# Designing a minibinder against GbsR

The target was GbsR, a MarR-family DNA-binding transcriptional regulator from Crossiella.

Target sequence: MTGPTPPARDEAAVARFVERFALILTDAGWPRMPSRIFASLLASDDGTRTAADLATHLQISPAAVSGGVRYLTDIGLATKERSPGARRDHYRVRDDLWFETLMRREQQISRWVQSVKEGIQAVGPTTPAGHRLELTRDFFEFLQTELPTLVANWQRPSPP

Starting binder: SSKKLAILLGVLPYFFIAPEDDDDYDDDDDDDDDDDVRRARARALQYFFGAFQLFQEMKKEEQ

Co-folded model of the target and the binder:
Amino acid sequence: MTGPTPPARDEAAVARFVERFALILTDAGWPRMPSRIFASLLASDDGTRTAADLATHLQISPAAVSGGVRYLTDIGLATKERSPGARRDHYRVRDDLWFETLMRREQQISRWVQSVKEGIQAVGPTTPAGHRLELTRDFFEFLQTELPTLVANWQRPSPP
Amino acid sequence: SSKKLAILLGVLPYFFIAPEDDDDYDDDDDDDDDDDVRRARARALQYFFGAFQLFQEMKKEEQ
Repeated sequence: MTGPTPPARDEAAVARFVERFALILTDAGWPRMPSRIFASLLASDDGTRTAADLATHLQISPAAVSGGVRYLTDIGLATKERSPGARRDHYRVRDDLWFETLMRREQQISRWVQSVKEGIQAVGPTTPAGHRLELTRDFFEFLQTELPTLVANWQRPSPP
Repeated sequence: SSKKLAILLGVLPYFFIAPEDDDDYDDDDDDDDDDDVRRARARALQYFFGAFQLFQEMKKEEQ
């Protein structure tokens, strides 16, 4: 018997994560309400919340919930589900596919890096085109390194 | 840093919407005329480019 039990949730740390993550998304250009809703869904144990849960948890109106979840479903980061016989909508982030999706994209990014490296050699690394492609390569390599780190940190509790 | 996180989170919508590869490119025209999907992809691409701009700013600060 060697496998550890997953750590119990620290709800105060979860709340701090939700607020911090939402601010980061907003700083990156996301609208405010979808950012907060997405962070709340990602932090939920089964990846789902009802609209009422979202409104209560985030202290926002039902209209804000409706608009924010529509944004998320339009871009594919959440799905809307309706329980049989229930009046409440449930919203799900696909946490079972989250890591798998980023892992599949890692292979895509790796292909981008290789293609850009070939382009740098074709145009010459000291030409203006070469410098642009080097910056592009650096960006894709940053994603290669940092996206897995982000996912790994995501699966661990936030620092106290 | 907060810039690293902002960059990474800015690219996420693109990776959830954009095709993983082009294997189905020839026959994936389903004619559902989904302007909402096209607009969502455009927004995701906007965030991706914004993340690239943040990356450029981060690189300048590190020099």

All structures and effects on binding described here were computed predictions, not measurements.

## The hydrophobic contacts of the two helices

The first mutant changed the binder's isoleucine 7 to aspartate, alanine 18 to aspartate and phenylalanine 52 to tyrosine. Ile7 had rested on the target's Phe142, Ala18 had made a backbone hydrogen bond to its Arg105, and Phe52 had covered its Leu135, Thr136 and Phe139. What these changes did, basically, was reduce predicted binding sharply. No reliable pose emerged, perhaps because burying polar groups against greasy surfaces is costly.

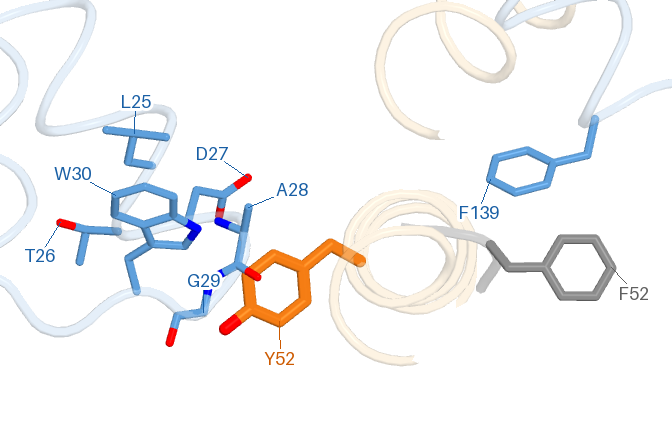
Phenylalanine 52 to tyrosine, overlaid on the earlier pose near target Trp30 and Phe139, with the old side chain gray, the new one orange and target residues blue. The close-ups each come from a single predicted structure, whose polar contacts are dashed; only those that persist from model to model count as bonds in the text.

Next came phenylalanine 15 to glutamine, alanine 18 to aspartate and tyrosine 47 to glutamate. Besides Ala18's bond, the old contacts included Phe15 against the target's Arg105, Ile109, Trp112, Leu143 and Leu147, and Tyr47 against its Gly29, Trp30 and Tyr71. This sequence was predicted to bind far more loosely. Its placement was uncertain; two well-packed rings had probably been too much to lose.

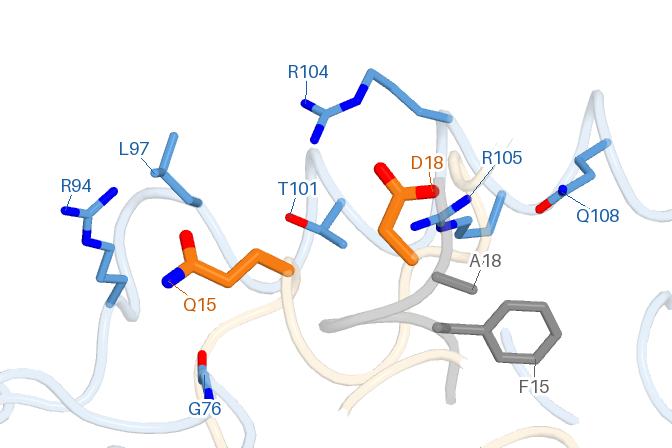
Phenylalanine 15 to glutamine and alanine 18 to aspartate, overlaid on the earlier pose near target Arg104 and Arg105.

Another mutant combined leucine 5 to glycine, alanine 6 to valine, phenylalanine 52 to leucine and glutamine 56 to isoleucine. Leu5 had touched the target's Ile24, Ala6 had grazed it, and Phe52 and Gln56 had shared its Leu135. Versus the running best, still the starting design, predicted binding was worse. The model gave no dependable pose. Glycine may have loosened the first helix, and leucine offered less surface than phenylalanine.

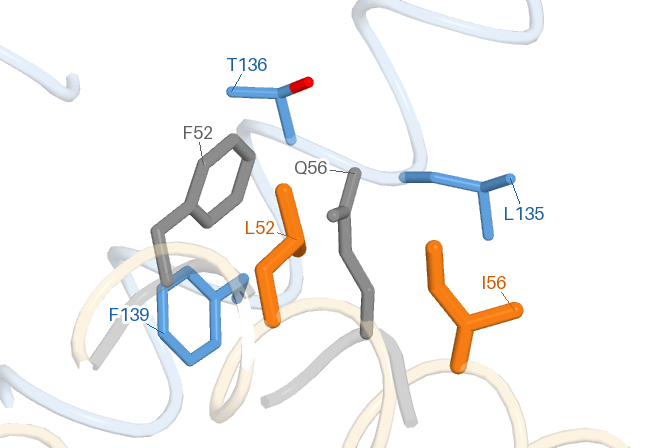
Phenylalanine 52 to leucine and glutamine 56 to isoleucine, with target Leu135, Thr136 and Phe139.

Leucine 12 to glutamate, isoleucine 17 to tyrosine and arginine 43 to glutamine followed. The old residues had met the target's Trp98 and Leu102, its Ile75, and its Tyr71, respectively. Their combined effect was a steep drop in predicted binding. The binder could not be placed confidently, plausibly because Glu12 brought charge to a hydrophobic patch.

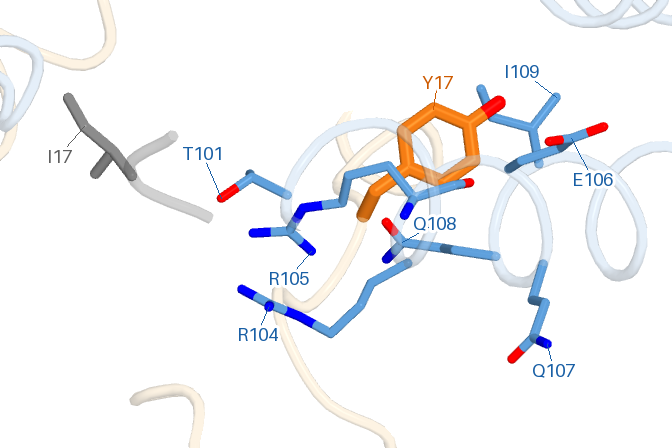
Isoleucine 17 to tyrosine, overlaid on the earlier pose near target Arg104, Arg105 and Gln108.

Leucine 9 to aspartate came with isoleucine 17 to alanine, phenylalanine 48 to aspartate and phenylalanine 55 to tyrosine. Leu9 had contacted the target's Phe21, Ile24 and Leu25, and Ile17 its Ile75; the phenylalanines had flanked its Phe139. The sequence was expected to bind much more loosely. No convincing complex formed in the model. Two carboxylates on the nonpolar face were the likeliest cause.

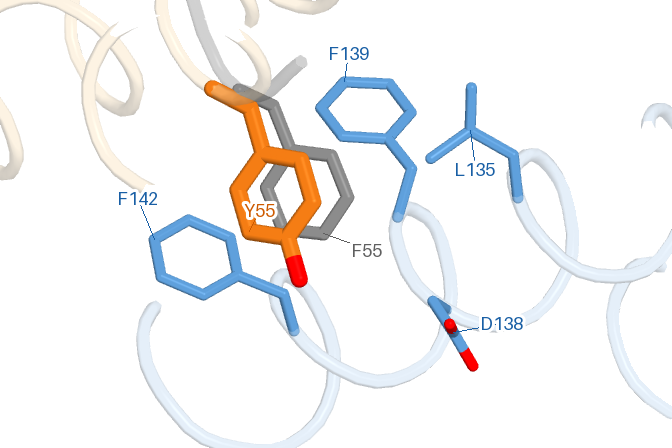
Phenylalanine 55 to tyrosine, overlaid on the earlier pose beside target Phe139 and Phe142.

The next mutant carried valine 11 to tyrosine, alanine 18 to serine and alanine 40 to lysine. Val11 had sat against the target's Leu143 and Leu147, Ala18 by its Arg105, and Ala40 against its Ile75. Versus the running best, it bound far worse in the prediction. The pose was unreliable, and the larger side chains at 11 and 40 may have lacked room.

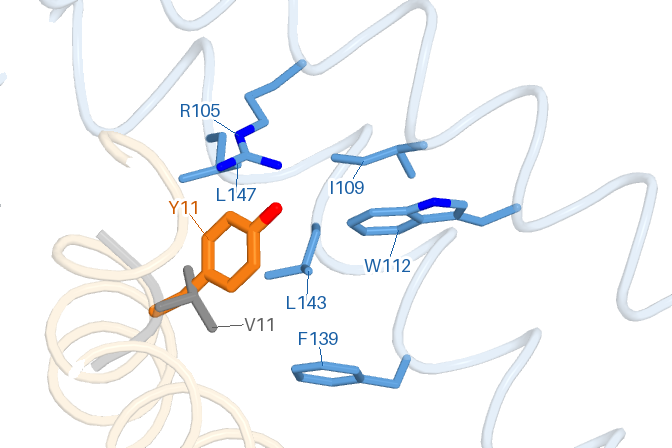
Valine 11 to tyrosine, with target Trp112, Leu143 and Leu147.

Four changes then fell on the second helix: arginine 43 to tyrosine, tyrosine 47 to methionine, phenylalanine 52 to tyrosine and phenylalanine 55 to isoleucine. Arg43 and Tyr47 had shared the target's Tyr71, and the phenylalanines its Leu135 and Phe139. What this did was greatly reduce computed binding. No trustworthy pose remained, possibly because the rings at 47 and 55 were gone.

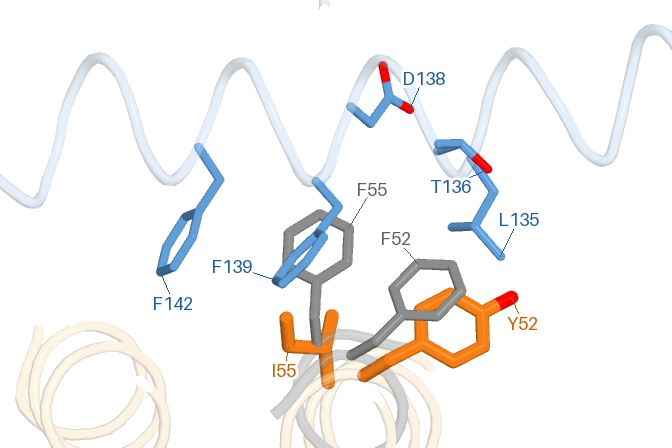
Phenylalanine 52 to tyrosine and phenylalanine 55 to isoleucine, overlaid on the earlier pose near target Leu135 and Phe139.

## Around the target's Tyr71 and Ile75

Isoleucine 17 to leucine and alanine 18 to methionine were joined by aspartate 21 to asparagine and aspartate 32 to glutamate. Ile17 had touched the target's Ile75, Ala18 had bonded to its Arg105, and the aspartates had made little or no contact. The sequence was predicted to bind more tightly and became the running best. The pose shifted: Leu17 reached the target's Trp30 and made a backbone hydrogen bond to its Tyr71, while Met18 kept the Arg105 bond. Better seating here may have outweighed contacts lost along the first helix.

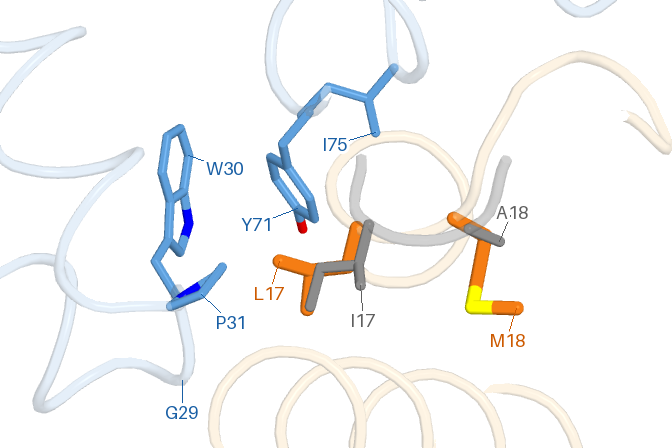
Isoleucine 17 to leucine and alanine 18 to methionine near target Trp30 and Tyr71, with the old binder overlaid on the new pose.

On that background came phenylalanine 15 to isoleucine, valine 37 to isoleucine and alanine 44 to glycine. Phe15 had spanned the target's Arg105, Ile109, Trp112 and Leu147, and Val37 its Pro31 and Tyr71; Ala44 had no steady partner. Versus the running best, modelled binding was worse. Ile15 kept only Arg105, and Ile37 lost its contacts. Like glutamine earlier, isoleucine probably could not replace the ring's reach.

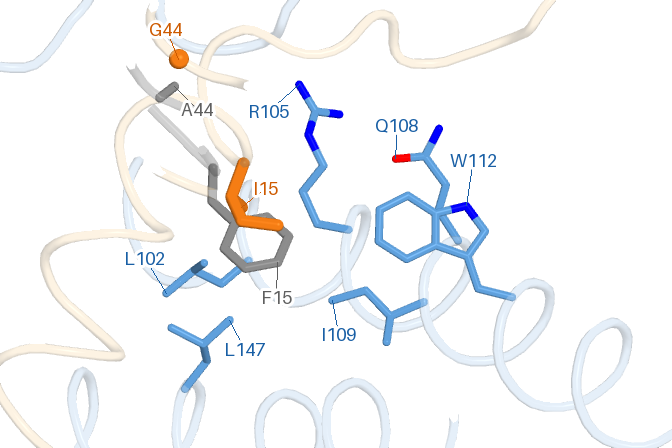
Phenylalanine 15 to isoleucine and alanine 44 to glycine, with target Arg105, Ile109 and Trp112.

Serine 2 to proline, arginine 43 to leucine and phenylalanine 49 to alanine came next. Only Arg43 had made steady contact, now with the target's Gly29. What the trio did was boost predicted binding, and it was carried forward. In a shifted pose, Leu43 lay against the target's Tyr71, Pro2 brushed its Phe21 and Ile24, and the binder's Leu5 and Leu9 engaged its Phe21. Leucine plausibly suited the aromatic neighbor, and proline a helix start, though neither was tested alone.

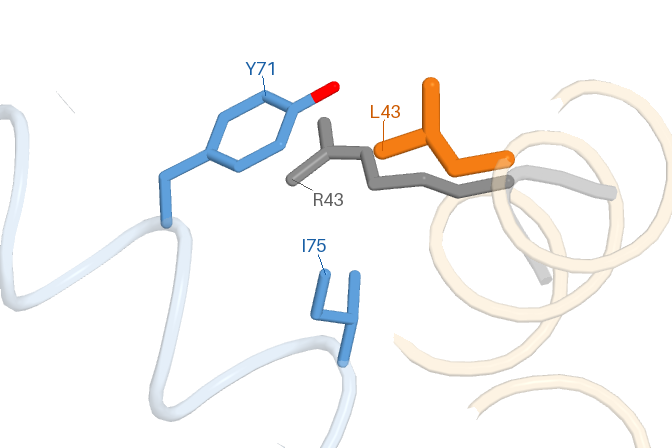
Arginine 43 to leucine beside target Tyr71 and Ile75, with the old binder overlaid on the new pose.

The following mutant made isoleucine 7 to valine, valine 11 to alanine and tyrosine 47 to tryptophan. Ile7 had met the target's Phe142, Val11 its Leu143 and Leu147, and Tyr47 its Gly29, Trp30, Pro31, Tyr71 and Ile75. This sequence bound more tightly in the model and became the running best. Trp47 preserved a hydrogen bond to the target's Tyr71 and reached its Leu77, while Val7 kept Phe142 and Ala11 kept Leu143. A broader ring, with smaller side chains on the first helix, may have improved the fit.

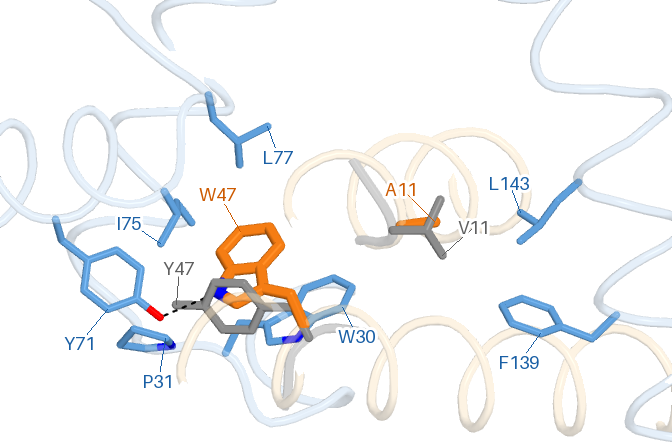
Tyrosine 47 to tryptophan and valine 11 to alanine, with target Trp30, Tyr71, Leu77 and Leu143.

## The loop beside the target's Arg104 and Arg105

Leucine 17 to histidine, glutamate 20 to isoleucine and glutamine 53 to leucine were tried together. Leu17 had rested on the target's Ile75, Glu20 had formed a salt bridge with its Arg104, and Gln53 had skimmed its Asp27 and Ala28. Versus the running best, predicted binding was worse. The pose moved, with His17 hydrogen-bonding to the target's Tyr71 and Ile20 touching its Ile75 and both arginines. These contacts apparently did not repay the lost salt bridge and first-helix packing.

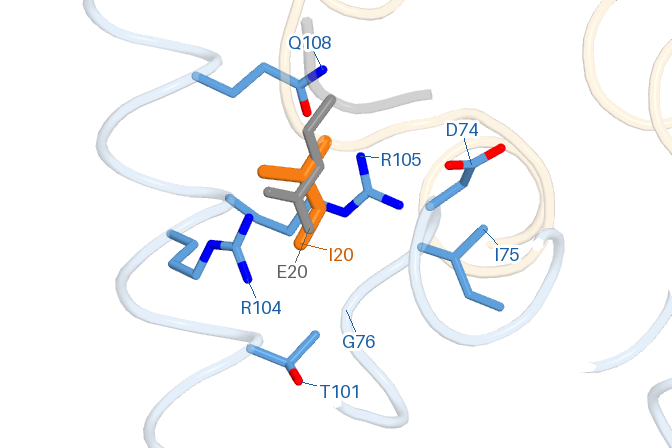
Glutamate 20 to isoleucine near target Ile75, Arg104 and Arg105, with the old binder overlaid on the new pose.

Another mutant combined proline 2 to isoleucine, lysine 4 to glutamate, alanine 6 to glutamine and glutamate 20 to tyrosine. Pro2 and Ala6 had lain by the target's Phe21, while Lys4 and Glu20 had paired with its Glu146 and Arg104. What these changes did was cut expected binding severely. No credible pose was found. Both ion pairs were removed, and Glu4 may have repelled the target's Glu146.

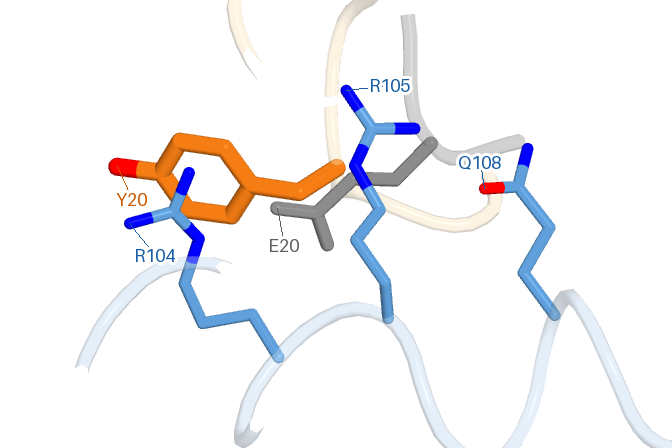
Glutamate 20 to tyrosine, overlaid on the earlier pose near target Arg104, Arg105 and Gln108.

Proline 19 to tyrosine, glutamate 20 to proline and leucine 43 to glycine followed. Pro19's backbone had bonded to the target's Arg105, Glu20 had engaged its Arg104 and Gln108, and Leu43 had covered its Tyr71 and Ile75. The sequence was predicted to bind more loosely. All three replacements made only glancing contact, suggesting losses in both loop bonding and helix packing.

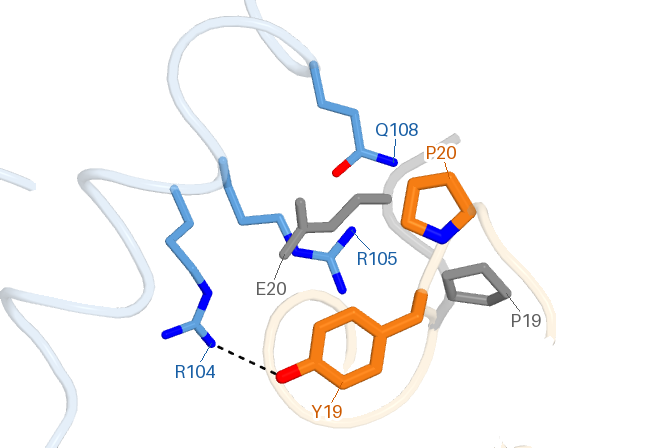
Glutamate 20 to proline and proline 19 to tyrosine, with target Arg104, Arg105 and Gln108.

Next were methionine 18 to tryptophan, proline 19 to leucine and asparagine 21 to glutamate. Met18 and Pro19 had made backbone hydrogen bonds to the target's Arg105, and Asn21 had grazed its Arg111. Versus the running best, computed binding was worse. Trp18 retained its bond, but Leu19, like tyrosine before it, did not. Proline's rigidity probably held the backbone in position.

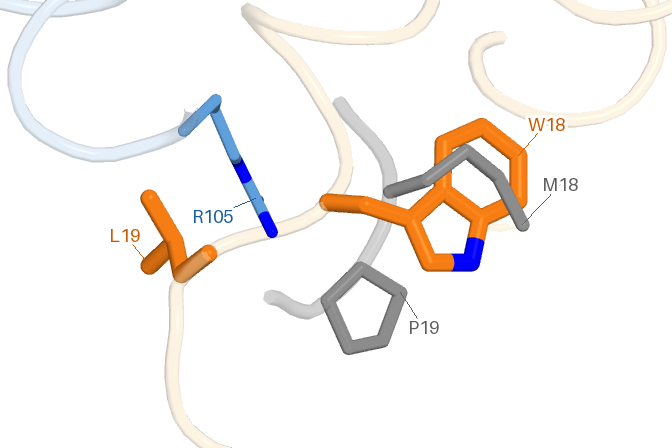
Proline 19 to leucine and methionine 18 to tryptophan, beside target Arg105.

## Along the first helix

Proline 2 to leucine and alanine 6 to leucine accompanied methionine 18 to tyrosine and alanine 40 to histidine. Pro2 and Ala6 had adjoined the target's Phe21, Met18 had bonded to its Arg105, and Ala40 had brushed its Asp74 and Ile75. The net effect was reduced predicted binding. Yet both leucines packed against the target's Phe21 and Ile24, Tyr18 kept its bond, and His40 hydrogen-bonded to Asp74. The binder's Leu5 and Leu9 lost some packing, but the contacts did not clearly explain the result.

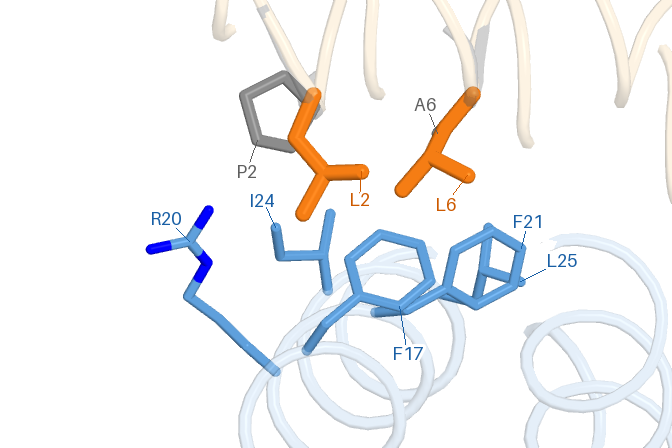
Alanine 6 to leucine and proline 2 to leucine, with target Phe21, Ile24 and Leu25.

Leucine 5 to lysine came with glutamate 20 to threonine and phenylalanine 55 to methionine. Leu5 had touched the target's Phe21, Glu20 its two arginines, and Phe55 its Asp138, Phe139 and Phe142. This sequence was expected to bind far more loosely. Met55 kept those neighbors, but the pose shifted, Lys5 disengaged, and the salt bridges from positions 4 and 20 vanished. Several attachment points had probably weakened together.

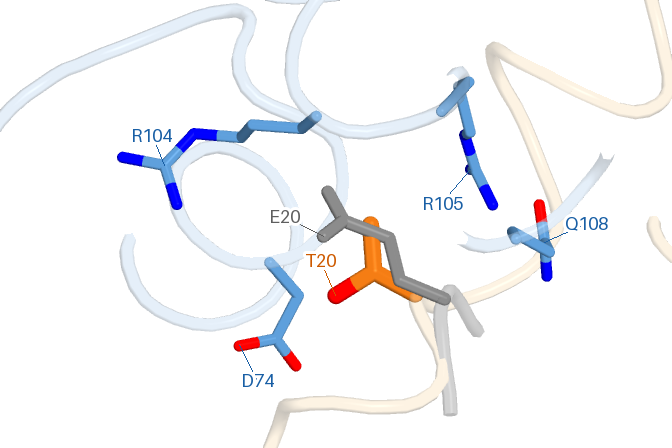
Glutamate 20 to threonine near target Arg104 and Arg105, with the old binder overlaid on the new pose.

A further mutant made proline 2 to tyrosine, leucine 12 to isoleucine, proline 13 to isoleucine and phenylalanine 16 to glutamine. Pro2 had skimmed the target's Phe21, Leu12 and Phe16 had shared its Trp98, and Pro13 had met its Ile75 and Leu77. Versus the running best, predicted binding was worse. Tyr2 and Ile12 gained contacts, Ile13 lost Ile75, and Gln16 hydrogen-bonded to the target's Gly76 and Trp98. Those bonds may have been poor compensation for aromatic packing.

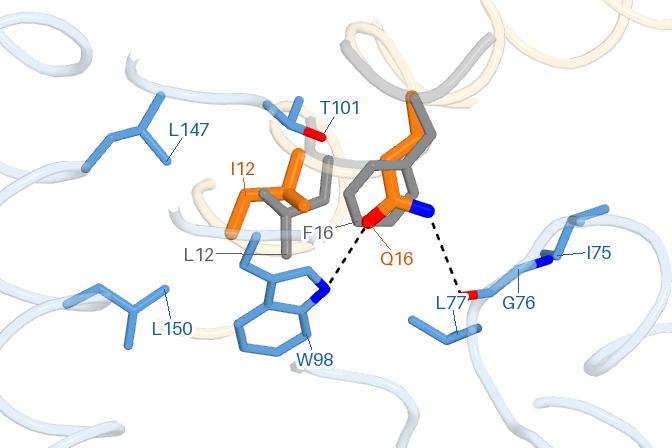
Phenylalanine 16 to glutamine and leucine 12 to isoleucine, with target Gly76, Trp98 and Leu147.

## The whole interface

The best design overall was the mutant that introduced Trp47, Val7 and Ala11, retaining Pro2, Leu17, Met18, Asn21, Glu32, Leu43 and Ala49 from earlier gains. It had a confidently modelled interface and far better predicted binding than the start.

Final binder: SPKKLAVLLGALPYFFLMPENDDDYDDDDDDEDDDDVRRARALALQWFAGAFQLFQEMKKEEQ

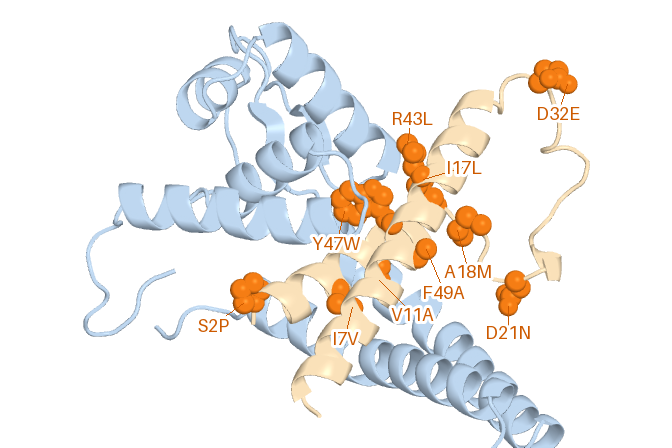
The final complex, with the target pale blue, the binder pale orange and side chains differing from the start as orange spheres.

Because changes always came in groups, the preferences at single positions remained inferences. The predictions favored a broad hydrophobic face. On the binder's first helix, leucines at 5, 8, 9 and 12 met the target's Phe21, Trp98 and Leu147, while Phe15 and Phe16 covered its Trp112 and Trp98. Small nonpolar residues suited 6, 7 and 11. Binder Leu17, Leu43 and Trp47 gathered around the target's Ile75, and phenylalanines at 48, 52 and 55 surrounded its Phe139.

At the edges, the predictions favored complementary charges, binder Lys4 for the target's Glu146 and Glu20 for its Arg104, with Pro19 presenting the backbone to its Arg105. They disfavored charge on the hydrophobic face, glycine in the helices, loss of the contacting aromatic rings, and extra bulk at 2, 6, 11 or 40, even where it added contacts.